# Editing a minibinder against orotate phosphoribosyltransferase

The target is a bacterial orotate phosphoribosyltransferase.

Target sequence: MTDRERLFEILYTKSFMYREVPPFKLVSGRESFYYFDCKATTLDPEGCTLTGKLMFQAVKDLGCQACGGLTLGADPIALAASLEAFRNGAIIKPLIVRKEPKKHGTQKWIEGVLEGVKDVVVIDDVITTGGSTITAIERMRESGLNVIRAAVVVDREEGGREAIEATGVQVIALFSRADFDKRRKA

Starting binder sequence: QEEEFSEELEEEFEEALEILLKRIEKQLENVKTPEERERAYERAEKWLEIILKRMLKEYERLRR

Predicted structure:
Amino acid sequence: MTDRERLFEILYTKSFMYREVPPFKLVSGRESFYYFDCKATTLDPEGCTLTGKLMFQAVKDLGCQACGGLTLGADPIALAASLEAFRNGAIIKPLIVRKEPKKHGTQKWIEGVLEGVKDVVVIDDVITTGGSTITAIERMRESGLNVIRAAVVVDREEGGREAIEATGVQVIALFSRADFDKRRKA
Amino acid sequence: QEEEFSEELEEEFEEALEILLKRIEKQLENVKTPEERERAYERAEKWLEIILKRMLKEYERLRR
């Protein structure tokens, strides 16, 4: 079983639910047959390690010096990817994009070492509308960073990819809703 | 329906992750050999696991 296959099984088992009656009510207020709770996987030690491995493989050749996203969903993923990079003799620094500016000194959005960092990958666990990813992009750009790609664990295929790409940042998704639908129907 | 941490708990985890991030930085500055790199990786992975286990425990409590 490959790392990708194992991560998918963990996501399918712990993070994915399908229900038609009644459908799920999402945080946005919309209803959907599909529910993704990626934290059940990304906070699991095995799930986190595998996510880091796949994220590193997805971004290692893009030329980024760092990766991160809006706290807290992105943080385990960015840290795991950074640790996997170190294991492979590469350096991809982890970043944390804050929801609120720092209380003291500068009003900085970014936690992490920015020395030598120009090109970054924005990270997210699941994209629905793309809002959290777009917020992270805006704050990274405000901080002088060049966001070269978005890398997400699950694309729900509900418009979020298009919204993110409208900012000028292309999306890599490890998995899509279609992958889960195919497995569910098999 | 996704659950979110309380504001106080969220701040606690942000702070813990920031501390881990700073410790990784310090370890990188001091690494001179492949063996030192592997040991630094192992320490950082262990600290990440500890933080993740606490976060997962609190997240599962919220889901109940």

Every structure and every effect on binding here comes from a model's prediction, and none is measured.

## Glu4 to Ala and Glu10 to Val

With these two edits, the binder is predicted to hold the target more loosely than the starting design, which remains the current lead. Binder Glu4, in the opening loop, has no stable contact, but Glu10 in helix 1 lies against target Leu72 and forms a salt bridge with target Lys99. Valine cannot make that bridge, a possible cost, though the variant's placement is too uncertain to confirm it.

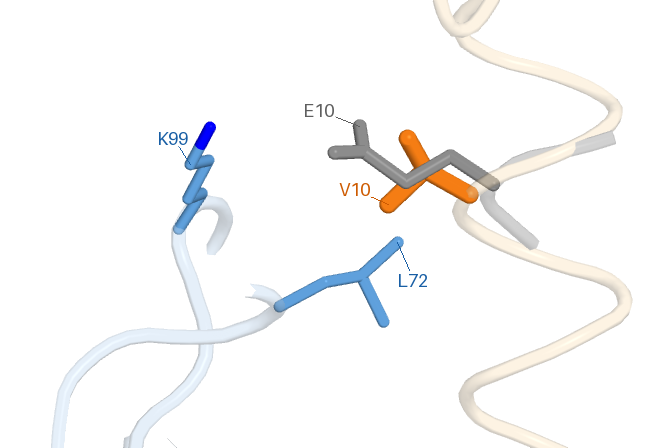
Binder Glu10 to Val near target Leu72 and Lys99, with the old side chain gray, the new one orange and target residues blue. These views use one predicted model apiece and draw its polar contacts as dashes; the text goes by what most predictions agree on, which may be fewer bonds.

## Ala44 to Gly and Leu52 to Ile

By the model's reckoning, this variant is a weaker binder than the current lead, and it has no reliable placement. In helix 2, binder Ala44 grazes target Leu83, while Leu52 nestles against target Leu43, Cys48 and Pro76. Glycine may loosen the helix, or isoleucine's branch near the backbone may fit poorly.

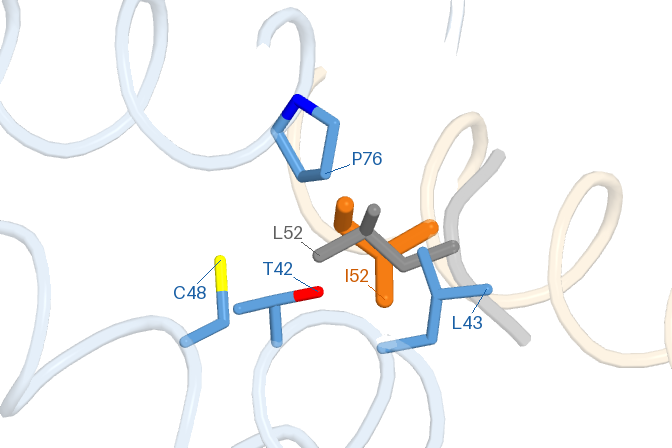
Binder Leu52 to Ile near target Thr42, Leu43, Cys48 and Pro76.

## Gln1 to Glu and Tyr41 to Arg

In a word, the prediction for this pair is worse. Binder Gln1 hydrogen-bonds to target Tyr35 through the backbone. Binder Tyr41, in helix 2, rests on target Leu83 and Arg87 and hydrogen-bonds to the latter. An arginine there could be repelled by target Arg87, but the model cannot settle on a position for the variant.

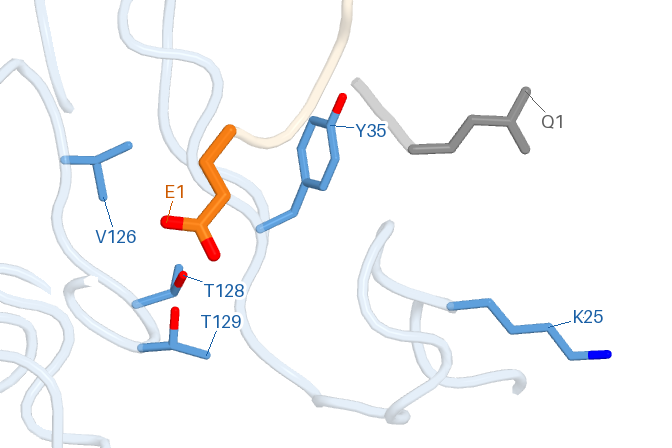
Binder Gln1 to Glu, overlaid on the earlier design's pose, near target Lys25, Tyr35, Val126, Thr128 and Thr129.

## Ile24 to Leu and Lys53 to Arg

As for these edits, the expected result is looser binding. Binder Ile24 in helix 1 contacts target Phe86, and Lys53 in helix 2 contacts target Pro45. Both edits preserve the side chain's chemistry, and with no dependable pose, the contacts leave the decline unexplained.

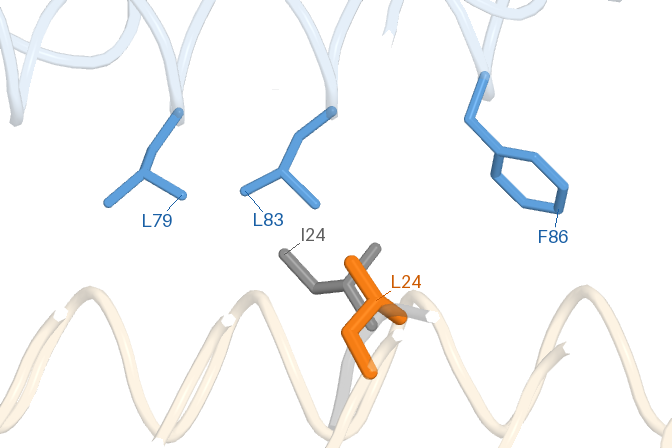
Binder Ile24 to Leu near target Leu79, Leu83 and Phe86.

## Glu10 to Arg, Phe13 to Leu and Glu25 to Arg

The model rates this variant a weaker binder than the current lead and cannot place it firmly. Along helix 1, binder Glu10 and Phe13 touch target Leu72, and Glu25 touches target Val113. Arginine at position 10 would face target Lys99 with a like charge, and leucine offers less surface than phenylalanine. Any of the three edits could contribute.

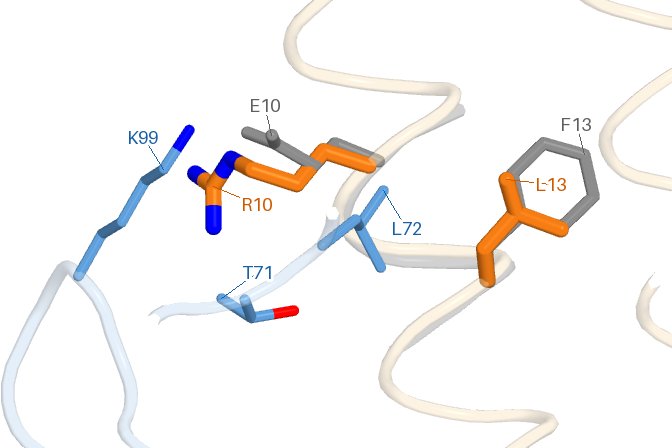
Binder Glu10 to Arg and Phe13 to Leu, overlaid on the earlier design's pose, near target Thr71, Leu72 and Lys99.

## Glu11 to His, Glu25 to Arg and Arg63 to His

The one-word forecast for this trio is worse. Binder Glu11 has no lasting contact, Glu25 meets target Val113, and Arg63, late in helix 2, forms a salt bridge with target Asp37. The variant's pose is unresolved, but histidine, shorter and mostly uncharged, would probably give up that bridge.

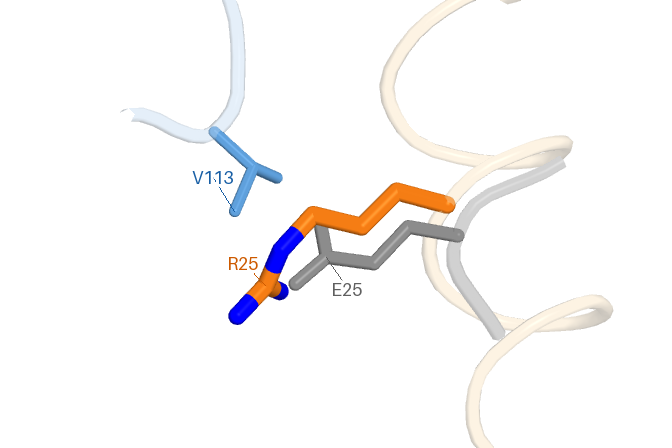
Binder Glu25 to Arg near target Val113.

## Glu25 to Pro and Leu48 to Tyr

With this pair, the binder is predicted to grip more loosely, and no clear pose emerges. Proline at binder position 25, beside target Val113, could disrupt helix 1. Binder Leu48 in helix 2 sits against target Leu79 and Leu83, a greasy patch where tyrosine may be too bulky or polar.

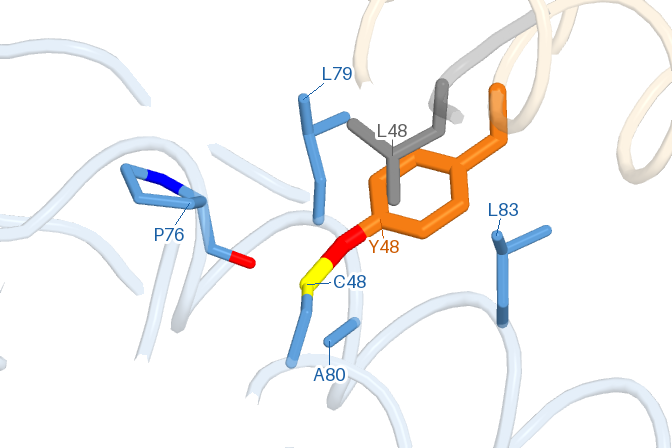
Binder Leu48 to Tyr near target Cys48, Pro76, Leu79, Ala80 and Leu83.

## Gln1 to Glu, Glu60 to Met and Leu62 to Ala

By the model's reckoning, this variant is a far stronger binder, and it becomes the current lead with all three edits. The contacts do not explain the gain. Binder position 1 loses its backbone hydrogen bond to target Tyr35, and binder Leu21 loses touch with target Gly112. Positions 60 and 62 in helix 2 make no stable contact before or after.

Gln1 to Glu also appears in the weaker variant with Tyr41 to Arg, which casts suspicion on that arginine.

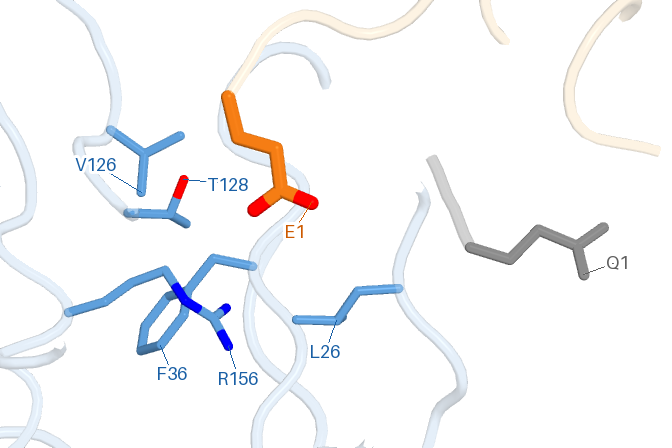
Binder Gln1 to Glu, with the old binder overlaid on the new pose, near target Leu26, Phe36, Val126, Thr128 and Arg156.

## Glu25 to Leu and Lys53 to Arg

Summed up in a word, the prediction is better, and both edits join the current lead. Where binder Glu25 touches only target Val113, leucine also reaches target Lys93 and Pro94, suggesting that a nonpolar side chain suits this spot. Binder Arg53 keeps lysine's contact with target Pro45, and binder Glu38 gains a salt bridge to target Arg87. Neither edit can take sole credit.

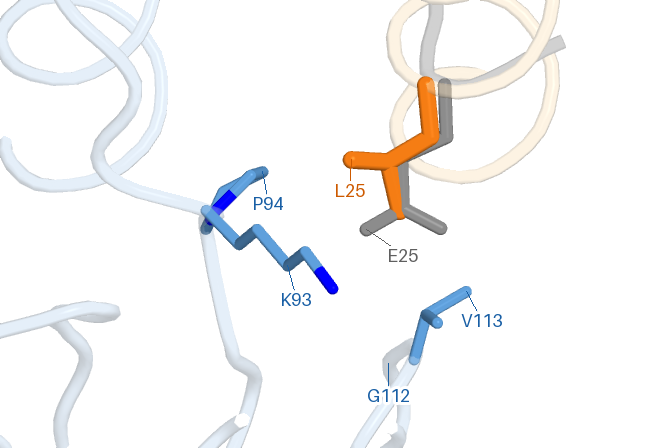
Binder Glu25 to Leu near target Lys93, Pro94, Gly112 and Val113.

## Glu1 to Ser, Leu25 to Ile and Leu52 to Met

With these edits, the binder is expected to hold the target about as well as the current lead, so none is kept. Binder position 1 only brushes the target either way. Binder Ile25 retains target Pro94 and Val113 but drops Lys93. Binder Met52 meets target Leu43, Cys48 and Pro76 just as leucine does, probably because its flexible chain adapts to the same space.

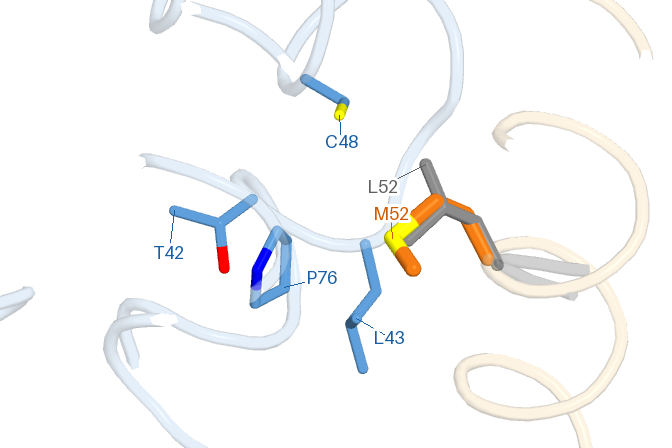
Binder Leu52 to Met near target Thr42, Leu43, Cys48 and Pro76.

## Leu17 to Phe, Leu25 to Met and Glu45 to Leu

The model judges this variant a stronger binder, and it becomes the current lead. In helix 1, binder Leu17 touches only target Asp75, whereas phenylalanine spans target Leu72, Asp75, Pro76 and Leu79. Binder Met25 keeps target Lys93 and Val113 but drops Pro94. In helix 2, binder position 45 trades a hydrogen bond to target Thr49 for nonpolar contact with target Leu83. Fuller coverage of the greasy surface plausibly explains the gain, though no edit is tested alone.

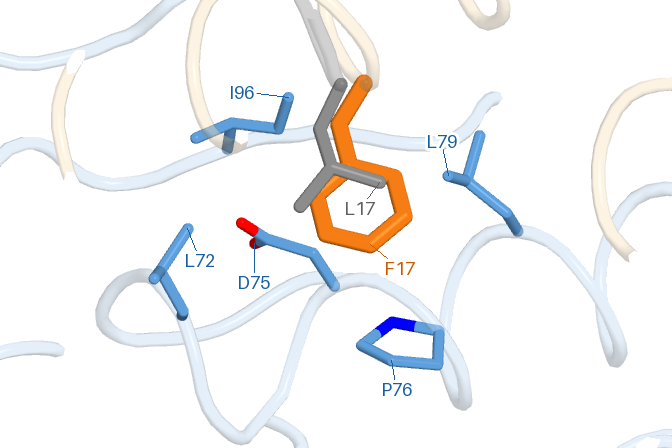
Binder Leu17 to Phe near target Leu72, Asp75, Pro76, Leu79 and Ile96.

## Phe17 to Lys, Glu38 to Asp and Leu56 to Met

The computed verdict on this trio is far worse. Binder Lys17 gains a salt bridge to target Asp75, a hydrogen bond to target Thr71 and contact with target Ile96, but abandons target Leu72, Pro76 and Leu79. In helix 2, the shorter binder Asp38 loses the bridge to target Arg87, while Met56 still touches target Leu43. The new polar contacts apparently cannot repay these losses.

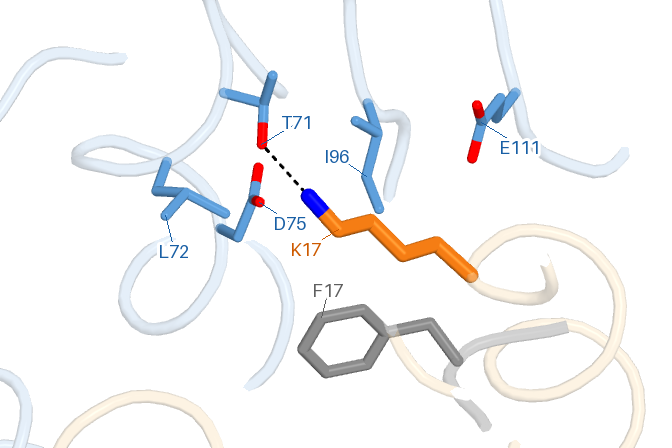
Binder Phe17 to Lys, with the old binder overlaid on the new pose, near target Thr71, Leu72, Asp75, Ile96 and Glu111.

## Glu10 to Phe, Glu15 to Lys and Ile50 to Glu

As for these three, predicted binding roughly matches the current lead, which stays in place. Binder Phe10 gives up the salt bridge to target Lys99 and instead lies against target Thr71, Leu72 and Lys99, perhaps an even trade. Binder positions 15 and 50 remain out of stable contact, and binder Glu18 loses its bridge to target Arg98.

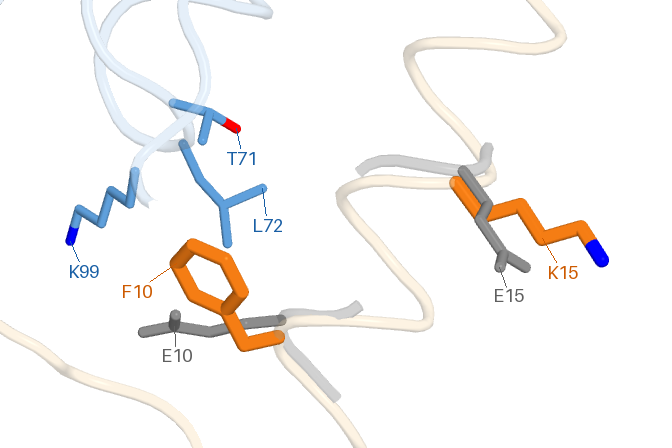
Binder Glu10 to Phe and Glu15 to Lys, shown with target Thr71, Leu72 and Lys99.

## Glu10 to Phe and Phe13 to Thr

By the model's reckoning, this variant binds more weakly than the current lead. Binder Thr13 only skims target Leu72, which Phe13 covers, and Phe10 now finds no stable partner. Since Phe10 is tolerated in the previous variant, losing the ring at position 13 is the likelier cause.

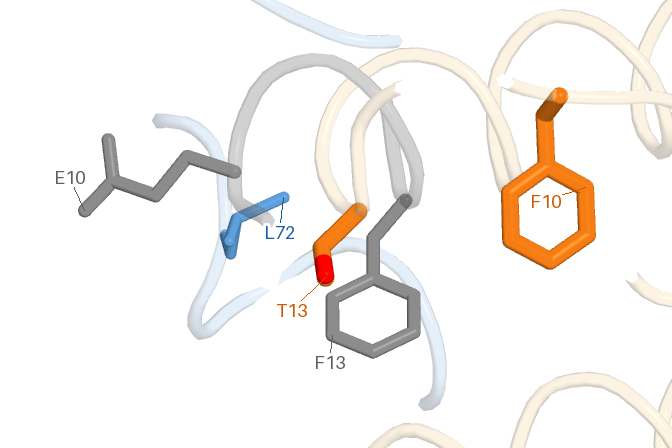
Binder Glu10 to Phe and Phe13 to Thr, with the old binder overlaid on the new pose, near target Leu72.

## Leu9 to Gln, Glu10 to Phe and Arg64 to Gln

In a word, the prediction is neutral, and the current lead stands. Binder positions 9 and 64 have no lasting contact before or after. With Phe13 present, binder Phe10 again meets target Thr71, Leu72 and Lys99. Binder Glu2 and Glu4 let go of target Val27 and Lys39, suggesting that these loop contacts are dispensable.

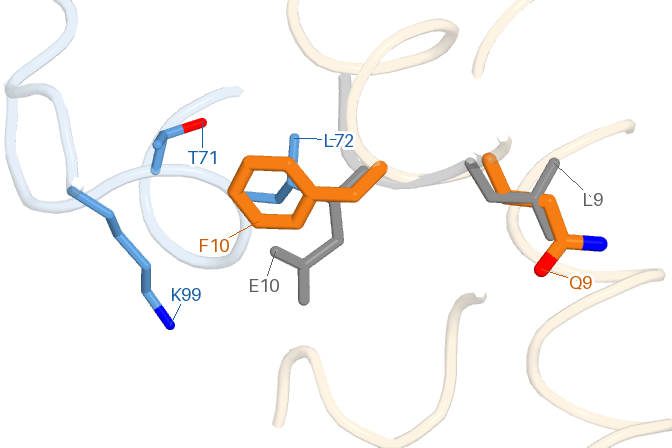
Binder Glu10 to Phe and Leu9 to Gln, shown with target Thr71, Leu72 and Lys99.

## Leu21 to Ala, Met25 to Arg and Tyr41 to Glu

With this trio, the binder is predicted to hold the target far more loosely, and its placement becomes uncertain. In the current lead, binder Leu21 in helix 1 contacts target Pro94, Leu95, Ile96 and Gly112. Binder Met25 meets target Lys93 and Val113, and Tyr41 covers target Leu83 and Arg87. Shrinking the first and charging the other two probably strips away nonpolar contact at several places at once.

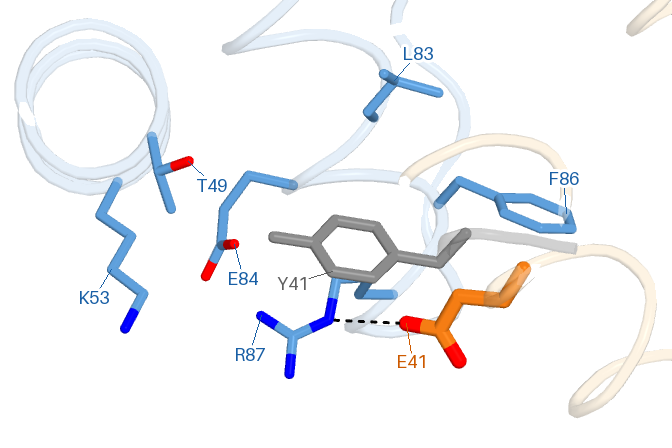
Binder Tyr41 to Glu near target Thr49, Lys53, Leu83, Glu84, Phe86 and Arg87.

## Arg37 to Tyr, Leu52 to Phe and Tyr59 to Asn

The model rates this variant a far weaker binder than the current lead and finds no trustworthy pose. All three edits lie in helix 2. Binder Arg37 lies along target Phe86, Arg87 and Gly89, and Leu52 fits against target Leu43, Cys48 and Pro76. Binder Tyr59 hydrogen-bonds to target Asp37 and touches target Lys39 and Leu43. Phenylalanine may crowd position 52 and asparagine may fall short at 59, but the effects cannot be separated.

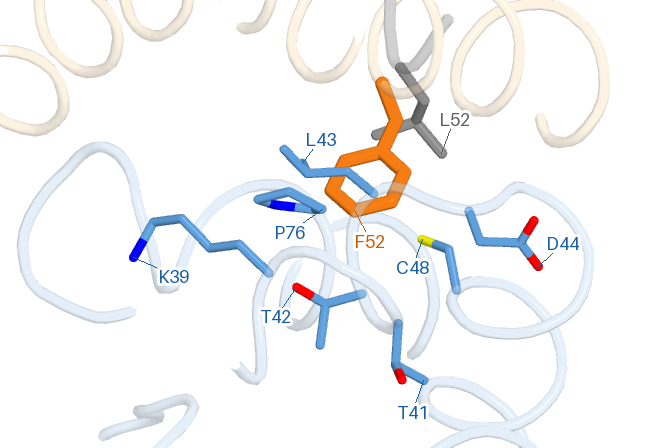
Binder Leu52 to Phe, overlaid on the earlier design's pose, near target Lys39, Thr41, Thr42, Leu43, Asp44, Cys48 and Pro76.

## The final design

The best design carries Gln1 to Glu, Leu17 to Phe, Glu25 to Met, Glu45 to Leu, Lys53 to Arg, Glu60 to Met and Leu62 to Ala. It is predicted to bind far better than the start, with a confidently modelled interface.

Final binder sequence: EEEEFSEELEEEFEEAFEILLKRIMKQLENVKTPEERERAYERALKWLEIILRRMLKEYMRARR

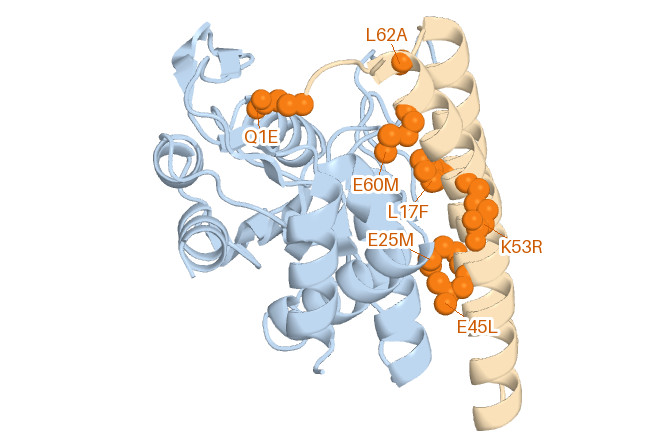
The whole final complex, with the target pale blue, the binder pale orange and side chains that differ from the start as orange spheres.

## What this target wants from a binder

The predictions favor broad nonpolar contact from both binder helices, although edits made in groups leave each position's share uncertain. On helix 1, they favor aromatic rings at 13 and 17 against the target's Leu72 to Leu79 stretch, leucine at 21 against target Pro94 to Ile96, and methionine, leucine or isoleucine at 25 beside target Val113. Binder position 10 accepts glutamate or phenylalanine.

On helix 2, they favor Tyr41 and Leu45 over target Leu83, Leu48 near target Ala80, and leucine or methionine at 52 against target Leu43, Cys48 and Pro76. Polar contacts frame this core: binder Glu38 pairs with target Arg87, and binder Tyr59 and Arg63 with target Asp37.

The predictions argue against small side chains at binder positions 13, 21 and 59, charges at 17 and 41, and arginine or proline at 25. They also disfavor bulky rings at 48 and 52, and trading a well-fitted nonpolar side chain for a salt bridge.